# A minibinder for an Actinobacillus LysR family regulator

The target is a LysR family transcriptional regulator from Actinobacillus, or possibly one domain of it.

Target sequence: METVKALLILGKVLDAGNMSQVARELGISSSAVSQHIRQLEKHYGIRVLNRTTRKISPTEAGQILWQGAKEIEHALVSNISTKSDRSSNRF

Starting binder: SPEARLAVEILKFLVEEAKAIVRRVRESGDPSLREELIRESIERFKRRFGSESEFVRLFTKFLRLLVNA

Computed backbone of the complex, before any changes:
């Protein structure tokens, strides 16, 4: 629920490298974007972004989650290309 | 999109499992427990998301990266 939204927002922020751009795309404030990511970090007890300067960069865990999201989504999209699997309710 | 939603659900499960493994290995003081816990997580993944070999491989890859990070 909130975790799913926060993971989507994290991916968008890392893709864009810019919280303000993602905030604009989502129709919410930049502080709300940051808050979703902070809530994700608090919930799982991990840091996903380095916040040492104004530059957005992922931590090691953030990079893994970012790359994992891309590879998993790509595999799901590729799996749709098989004719029989397009009509299946599994996955 | 449905694919993006499923990817995020898998990612959520991945993070939860990695956190649990790291915690349990730390509490046990026995690094050899890690491999057993990874195997158990792979079985839970299969039960929830299916046994498709590509997705099992991806889950396993990123689980190992997270628990070793």
């Amino acid at each position: 629920m909130e975790t799913v939204k926060a993971l989507l927002i994290l991916g968008k922020v890392l893709d864009a490298g810019n919280m303000s751009q993602v905030a604009r795309e989502l129709g919410i404030s930049s502080s709300a974007v940051s808050q979703h990511i902070r809530q994700l970090e608090k919930h799982y007890g991990i840091r996903v972004l380095n916040r040492t300067t104004r530059k957005i960069s992922p931590t090691e865990a953030g990079q893994i989650l970012w790359q994992g999201a891309k590879e998993i989504e790509h595999a799901l999209v590729s799996n749709i290309s098989t004719k029989s699997d397009r009509s299946s309710n599994r996955f | 999109s449905p694919e993006a939603r499923l990817a995020v659900e898998i990612l959520k499960f991945l993070v939860e499992e990695a956190k649990a493994i790291v915690r349990r290995v730390r509490e046990s003081g026995d690094p050899s427990l890690r491999e057993e816990l990874i195997r158990e997580s792979i079985e839970r993944f299969k039960r929830r998301f299916g046994s498709e070999s590509e997705f099992v491989r991806l889950f396993t890859k990123f689980l190992r990266l997270l628990v070793n990070a």

Every structure described here, and every gain, loss or lack of change, was estimated by computation rather than measured.

## Contacts with the target's long C-terminal helix

The first variant, E54R, ranked worse than the starting design and was discarded. E54, on the binder's third helix, had rested against target A75. Arginine reversed the charge and lengthened the side chain, and the variant could not be placed reliably on the target. A contact with alanine does not explain a preference for either charge, so the cause remained open.

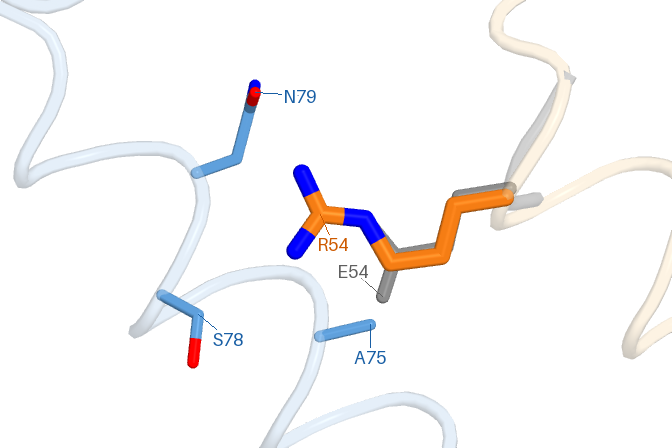
E54R laid onto the earlier design's pose near target A75, S78 and N79, with the old side chain gray, the new one orange and target residues blue, as in all the close-ups. Here and below, any dashes link polar atoms that lie close in one sampled model; a bond that most other predictions lack is treated as absent in the text.

L11F, in the binder's first helix, reduced predicted binding, and the starting design remained the incumbent. The leucine had fitted against target L65 and A69, whereas the phenylalanine variant had no dependable binding mode. Both side chains are hydrophobic, which suggests a problem of shape: a broad, rigid ring may not fit where a branched aliphatic chain did.

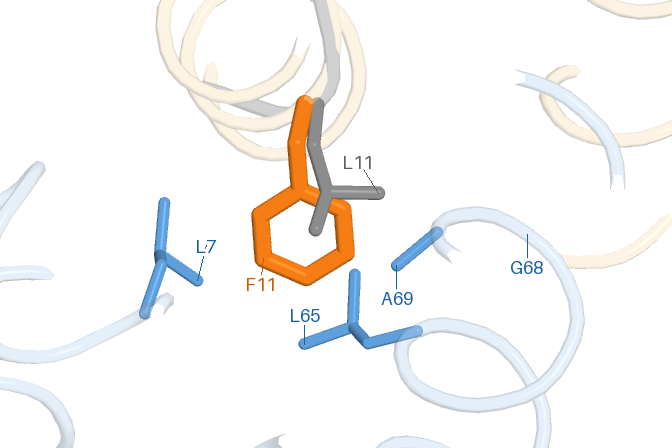
L11F laid onto the earlier design's pose, with target L7, L65, G68 and A69.

A4V was inferior by the score and was also dropped. A4, near the start of helix 1, had only grazed target E73, yet with valine the binder's placement became uncertain. So slight a contact explains little. Valine branches at its β-carbon and favors helices less than alanine does, which may have mattered as much as its added bulk.

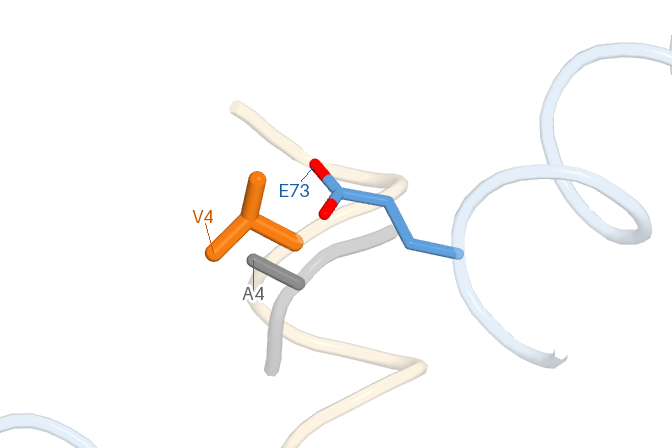
A4V beside target E73.

I10P was predicted to destabilize the complex and was not kept. The isoleucine had made a hydrophobic contact from helix 1 to target I72, and no trustworthy arrangement emerged with proline. Proline lacks the amide hydrogen needed for helical hydrogen bonding, so it probably distorted the helix as well as giving up nonpolar surface.

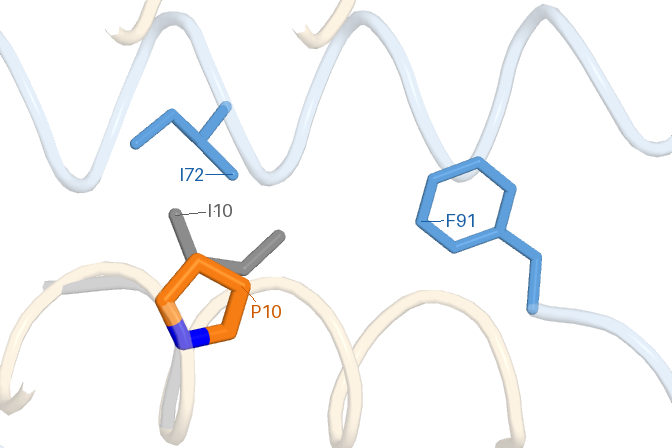
I10P laid onto the earlier design's pose, with target I72 and F91.

## Helix 3 and the surface around target I64

With L65K, predicted binding improved, and this variant became the incumbent. Binder residue 65, late in helix 3, lay against target I64 both before and after the mutation. Elsewhere, binder L58 gained a contact with target I72, while binder F55 lost one with target N79. Lysine's methylene groups can cover a hydrophobic neighbor while its charged tip stays in water, which may suit a partly exposed position. No new salt bridge appeared to account for the gain.

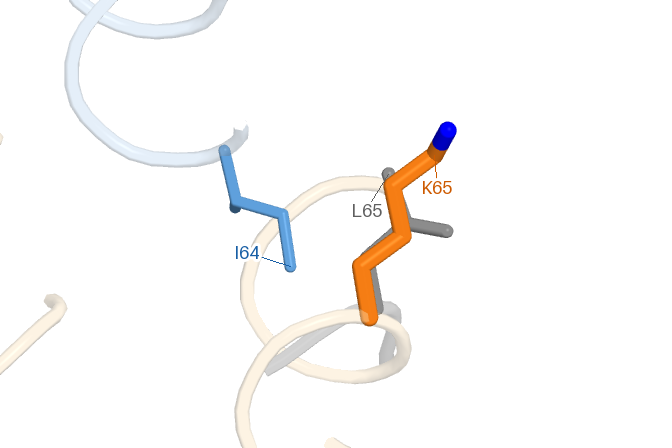
L65K beside target I64.

L6I left predicted binding essentially unchanged, so leucine was retained in helix 1. Isoleucine preserved the contact with target L76 and also reached target F91. Binder F55 regained target N79, but binder F62 lost target I64. These shifts may have offset one another, and either isomer appeared able to cover L76.

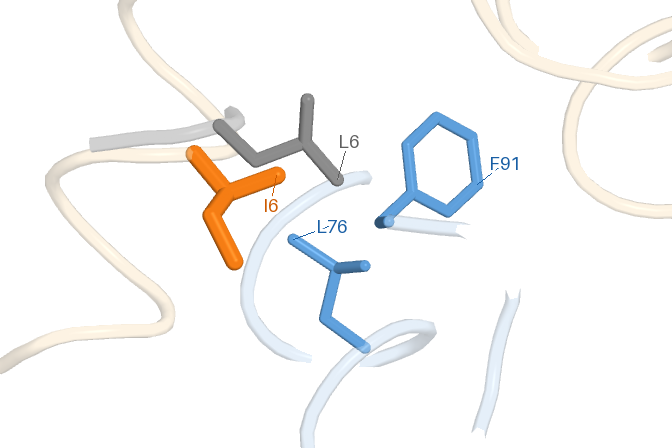
L6I with target L76 and F91.

F62Y was superior by the score and joined L65K in the incumbent. The phenylalanine ring on helix 3 had lain across target I64, Q67, G68 and E71. Tyrosine kept that footprint and added a hydrogen bond to E71, the likely source of the improvement. Because glycine has no side chain, G68 leaves room for a ring to approach the target helix, while the nearby carboxylate offers a partner for a hydroxyl.

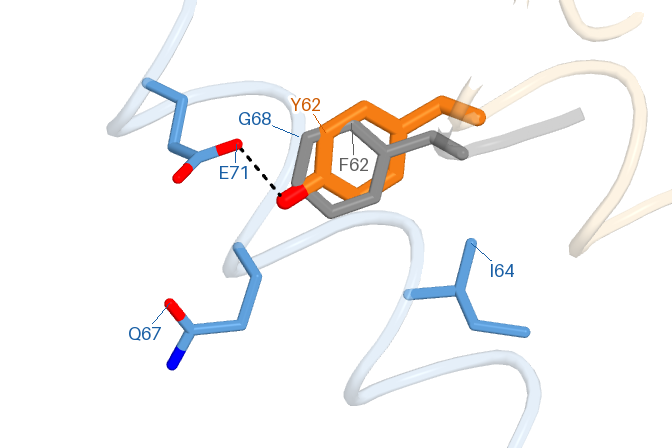
F62Y with target I64, Q67, G68 and E71.

L58M ranked far worse and was rejected. One helical turn before binder Y62, the leucine had nestled against target E71 and I72. With methionine, the complex could no longer be modelled with confidence. Methionine is similar in volume but unbranched and more flexible, so the site seemed to depend on leucine's compact shape in addition to its hydrophobicity.

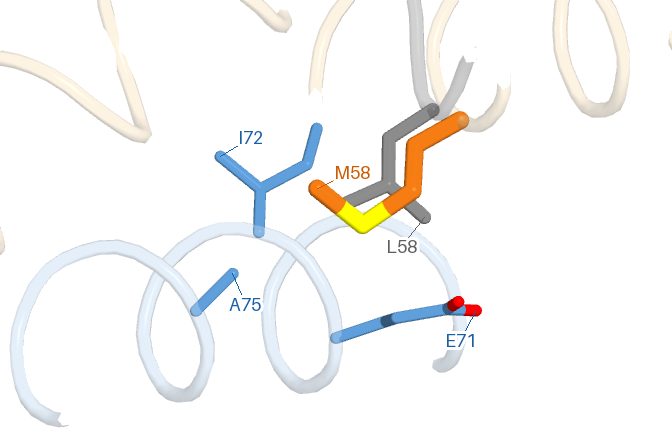
L58M with target E71, I72 and A75.

## The two ends of the binder

R5K reduced predicted binding, and the arginine stayed. From helix 1, R5 had made only glancing contact with target V4. Lysine preserved the positive charge but found no persistent partner on the target, and binder L11 lost its contact with target L65. The shorter side chain may have let helix 1 settle a little differently, weakening a hydrophobic contact some distance away.

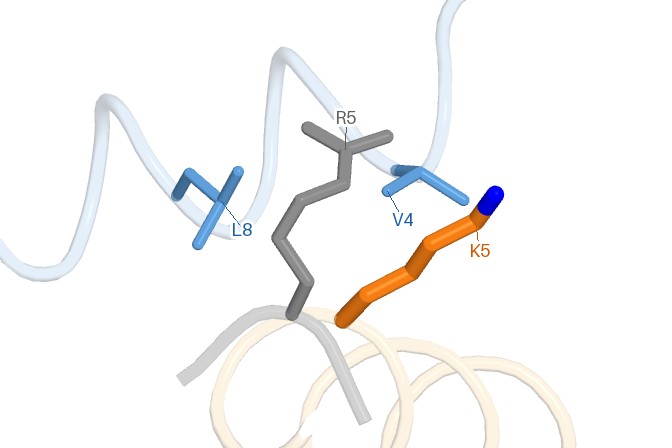
R5K with target V4 and L8.

L66I was predicted to destabilize the complex greatly and went no further. Near the end of helix 3, the leucine had touched target I64 and L65, whereas the isoleucine variant lacked a credible docked arrangement. Moving the branch closer to the backbone may have crowded the helix or drawn the side chain away from its partners. The same exchange had been neutral at binder position 6, showing how much its effect depended on the surroundings.

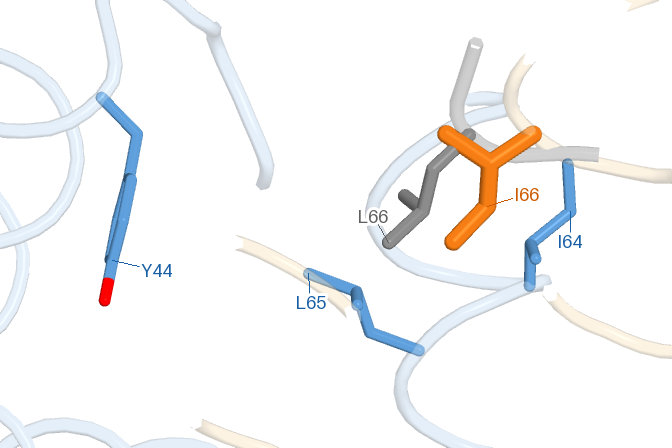
L66I with target Y44, I64 and L65.

S1A was inferior by the score, leaving the incumbent as it was. The serine, in the loop at the binder's N-terminus, had just brushed target E73, and alanine made no lasting contact. That small change hardly explains the result. Serine often caps the start of a helix through its hydroxyl, so the cost may have arisen within the binder.

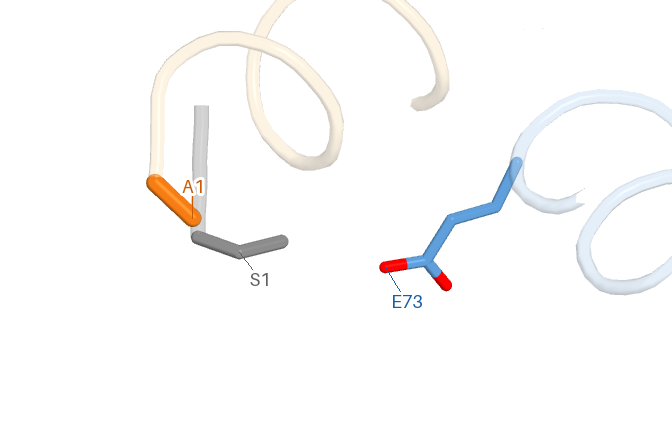
S1A beside target E73.

## Helix 1 and the patch around target Y44

V15L ranked far better and was carried forward with L65K and F62Y. The valine, midway along helix 1, had contacted target Y44 and L65. Leucine kept both and extended to target L7. Its extra carbon probably filled space that valine had left empty among these hydrophobic side chains, and its greater preference for helices may also have helped.

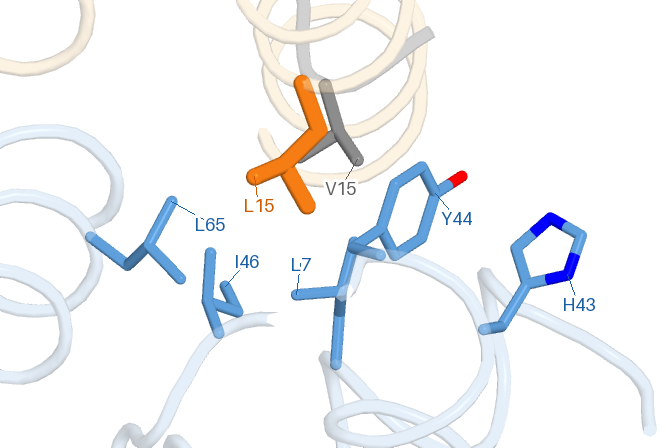
V15L with target L7, H43, Y44, I46 and L65.

A variant combining E3K and L15Y, both in helix 1, sharply reduced predicted binding and was set aside. Binder E3 had lain along target L76, V77 and I80, and binder L15 against target L7, Y44 and L65. With both replaced, the binding mode was unresolved. Tyrosine may have been too large or too polar for the space that leucine filled, or the charge reversal at position 3 may have been unfavorable. Neither mutation was tested alone, so the loss could not be assigned to one.

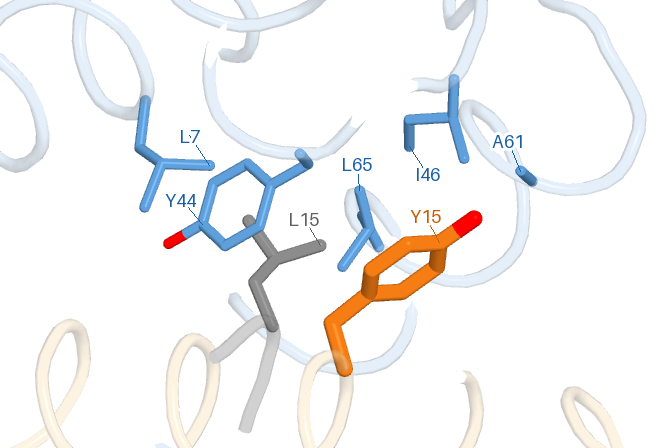
L15Y with target L7, Y44, I46, A61 and L65.

## The margins of the interface

F55L ranked about level with the incumbent and was not adopted. In the incumbent, this helix 3 phenylalanine reached target A75, L76, N79 and F91, whereas leucine retained only L76. Binder E54 also lost target A75, while binder R5 settled against target V4. The smaller footprint carried no evident cost, suggesting that the ring's outlying contacts added little or that the adjustment elsewhere compensated.

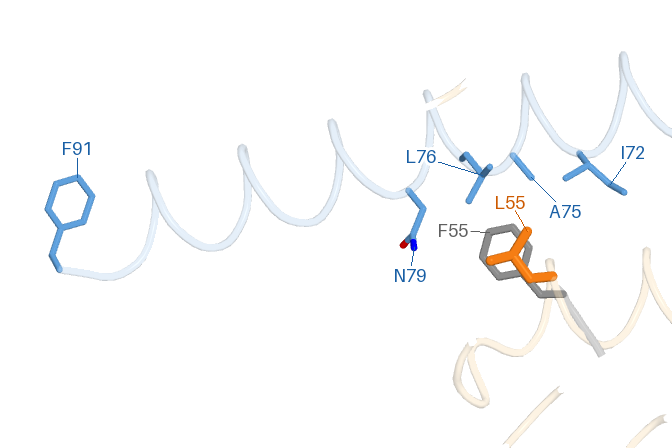
F55L with target I72, A75, L76, N79 and F91.

V8A and A69L together were predicted to stabilize the complex, and both entered the incumbent. In helix 1, valine had touched target V4, L7 and L8. Alanine gave up L7, while binder E9 and K12 gained contacts with V4, as though the smaller residue allowed a closer approach. In the binder's C-terminal loop, A69 had met only target E60, and leucine extended that contact to A61 and I64. Either change could have helped, and the comparison did not separate them.

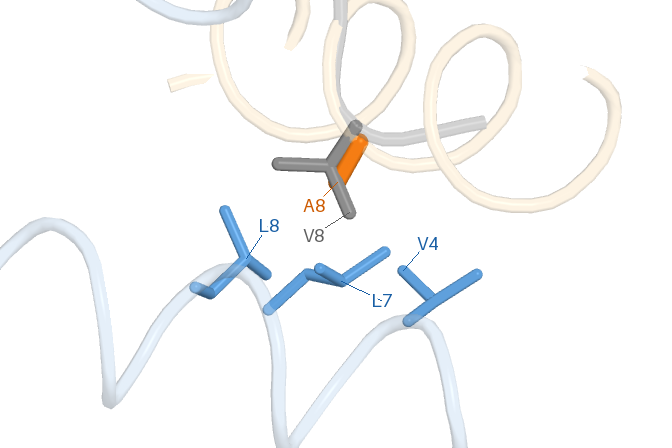
V8A with target V4, L7 and L8.

After L69V, predicted binding was about the same, and the incumbent kept its leucine. The shorter valine withdrew from target A61 and I64 and touched only E60, as alanine had. Leucine's extra contacts therefore seemed dispensable. This hinted that V8A had contributed to the preceding gain, although valine might itself have offered some advantage over alanine at position 69.

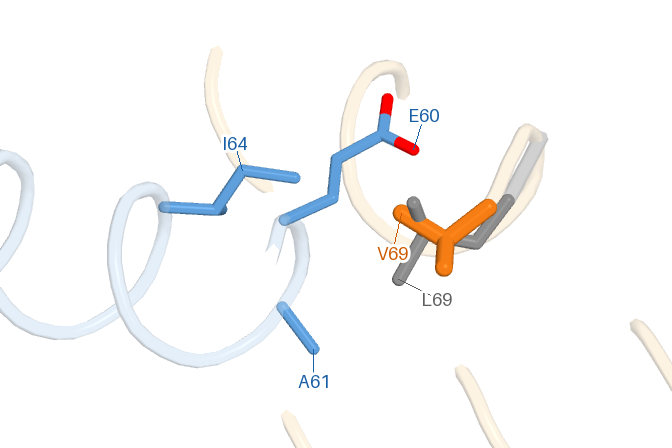
L69V with target E60, A61 and I64.

## The interface as a whole

The best design carried V8A, V15L, F62Y, L65K and A69L. It ranked far better than the starting binder, and its interface was predicted with confidence.

Final binder: SPEARLAAEILKFLLEEAKAIVRRVRESGDPSLREELIRESIERFKRRFGSESEFVRLFTKYLRKLVNL

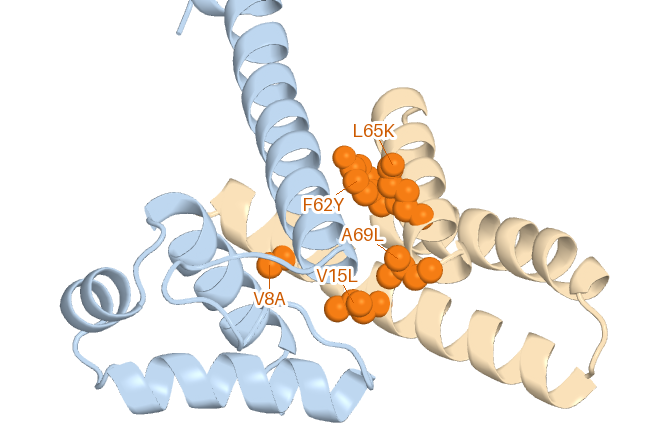
The final complex, with the target pale blue, the binder pale orange and the side chains that differ from the start as orange spheres.

The predictions favored a largely hydrophobic interface built on binder helices 1 and 3, with closely fitted aliphatic side chains. Leucine was preferred at position 15, between target L7, Y44 and L65, and also at 11 near target A69, at 58 against target I72 and at 66 against target I64. Binder I10 added cover for target I72.

Among polar residues, the models favored tyrosine at 62, with its ring over target G68 and its hydroxyl available to E71, and lysine at 65 beside target I64. Binder K61 formed a salt bridge with target E71, and binder E16 and K19 made hydrogen bonds to target Y44 and the backbone of H43, though these three positions were never varied. Binder positions 6, 55 and 69 tolerated the alternative hydrophobic residues tried, and alanine at 8 was favored in company with leucine at 69.

The predictions argued against proline within helix 1, phenylalanine at 11, valine at 4, arginine at 54, and the pairing of lysine at 3 with tyrosine at 15. They favored keeping S1 and R5 despite their modest contacts. Above all, they discouraged treating similar hydrophobic residues as interchangeable, since methionine at 58 and isoleucine at 66 each brought a large loss in predicted binding.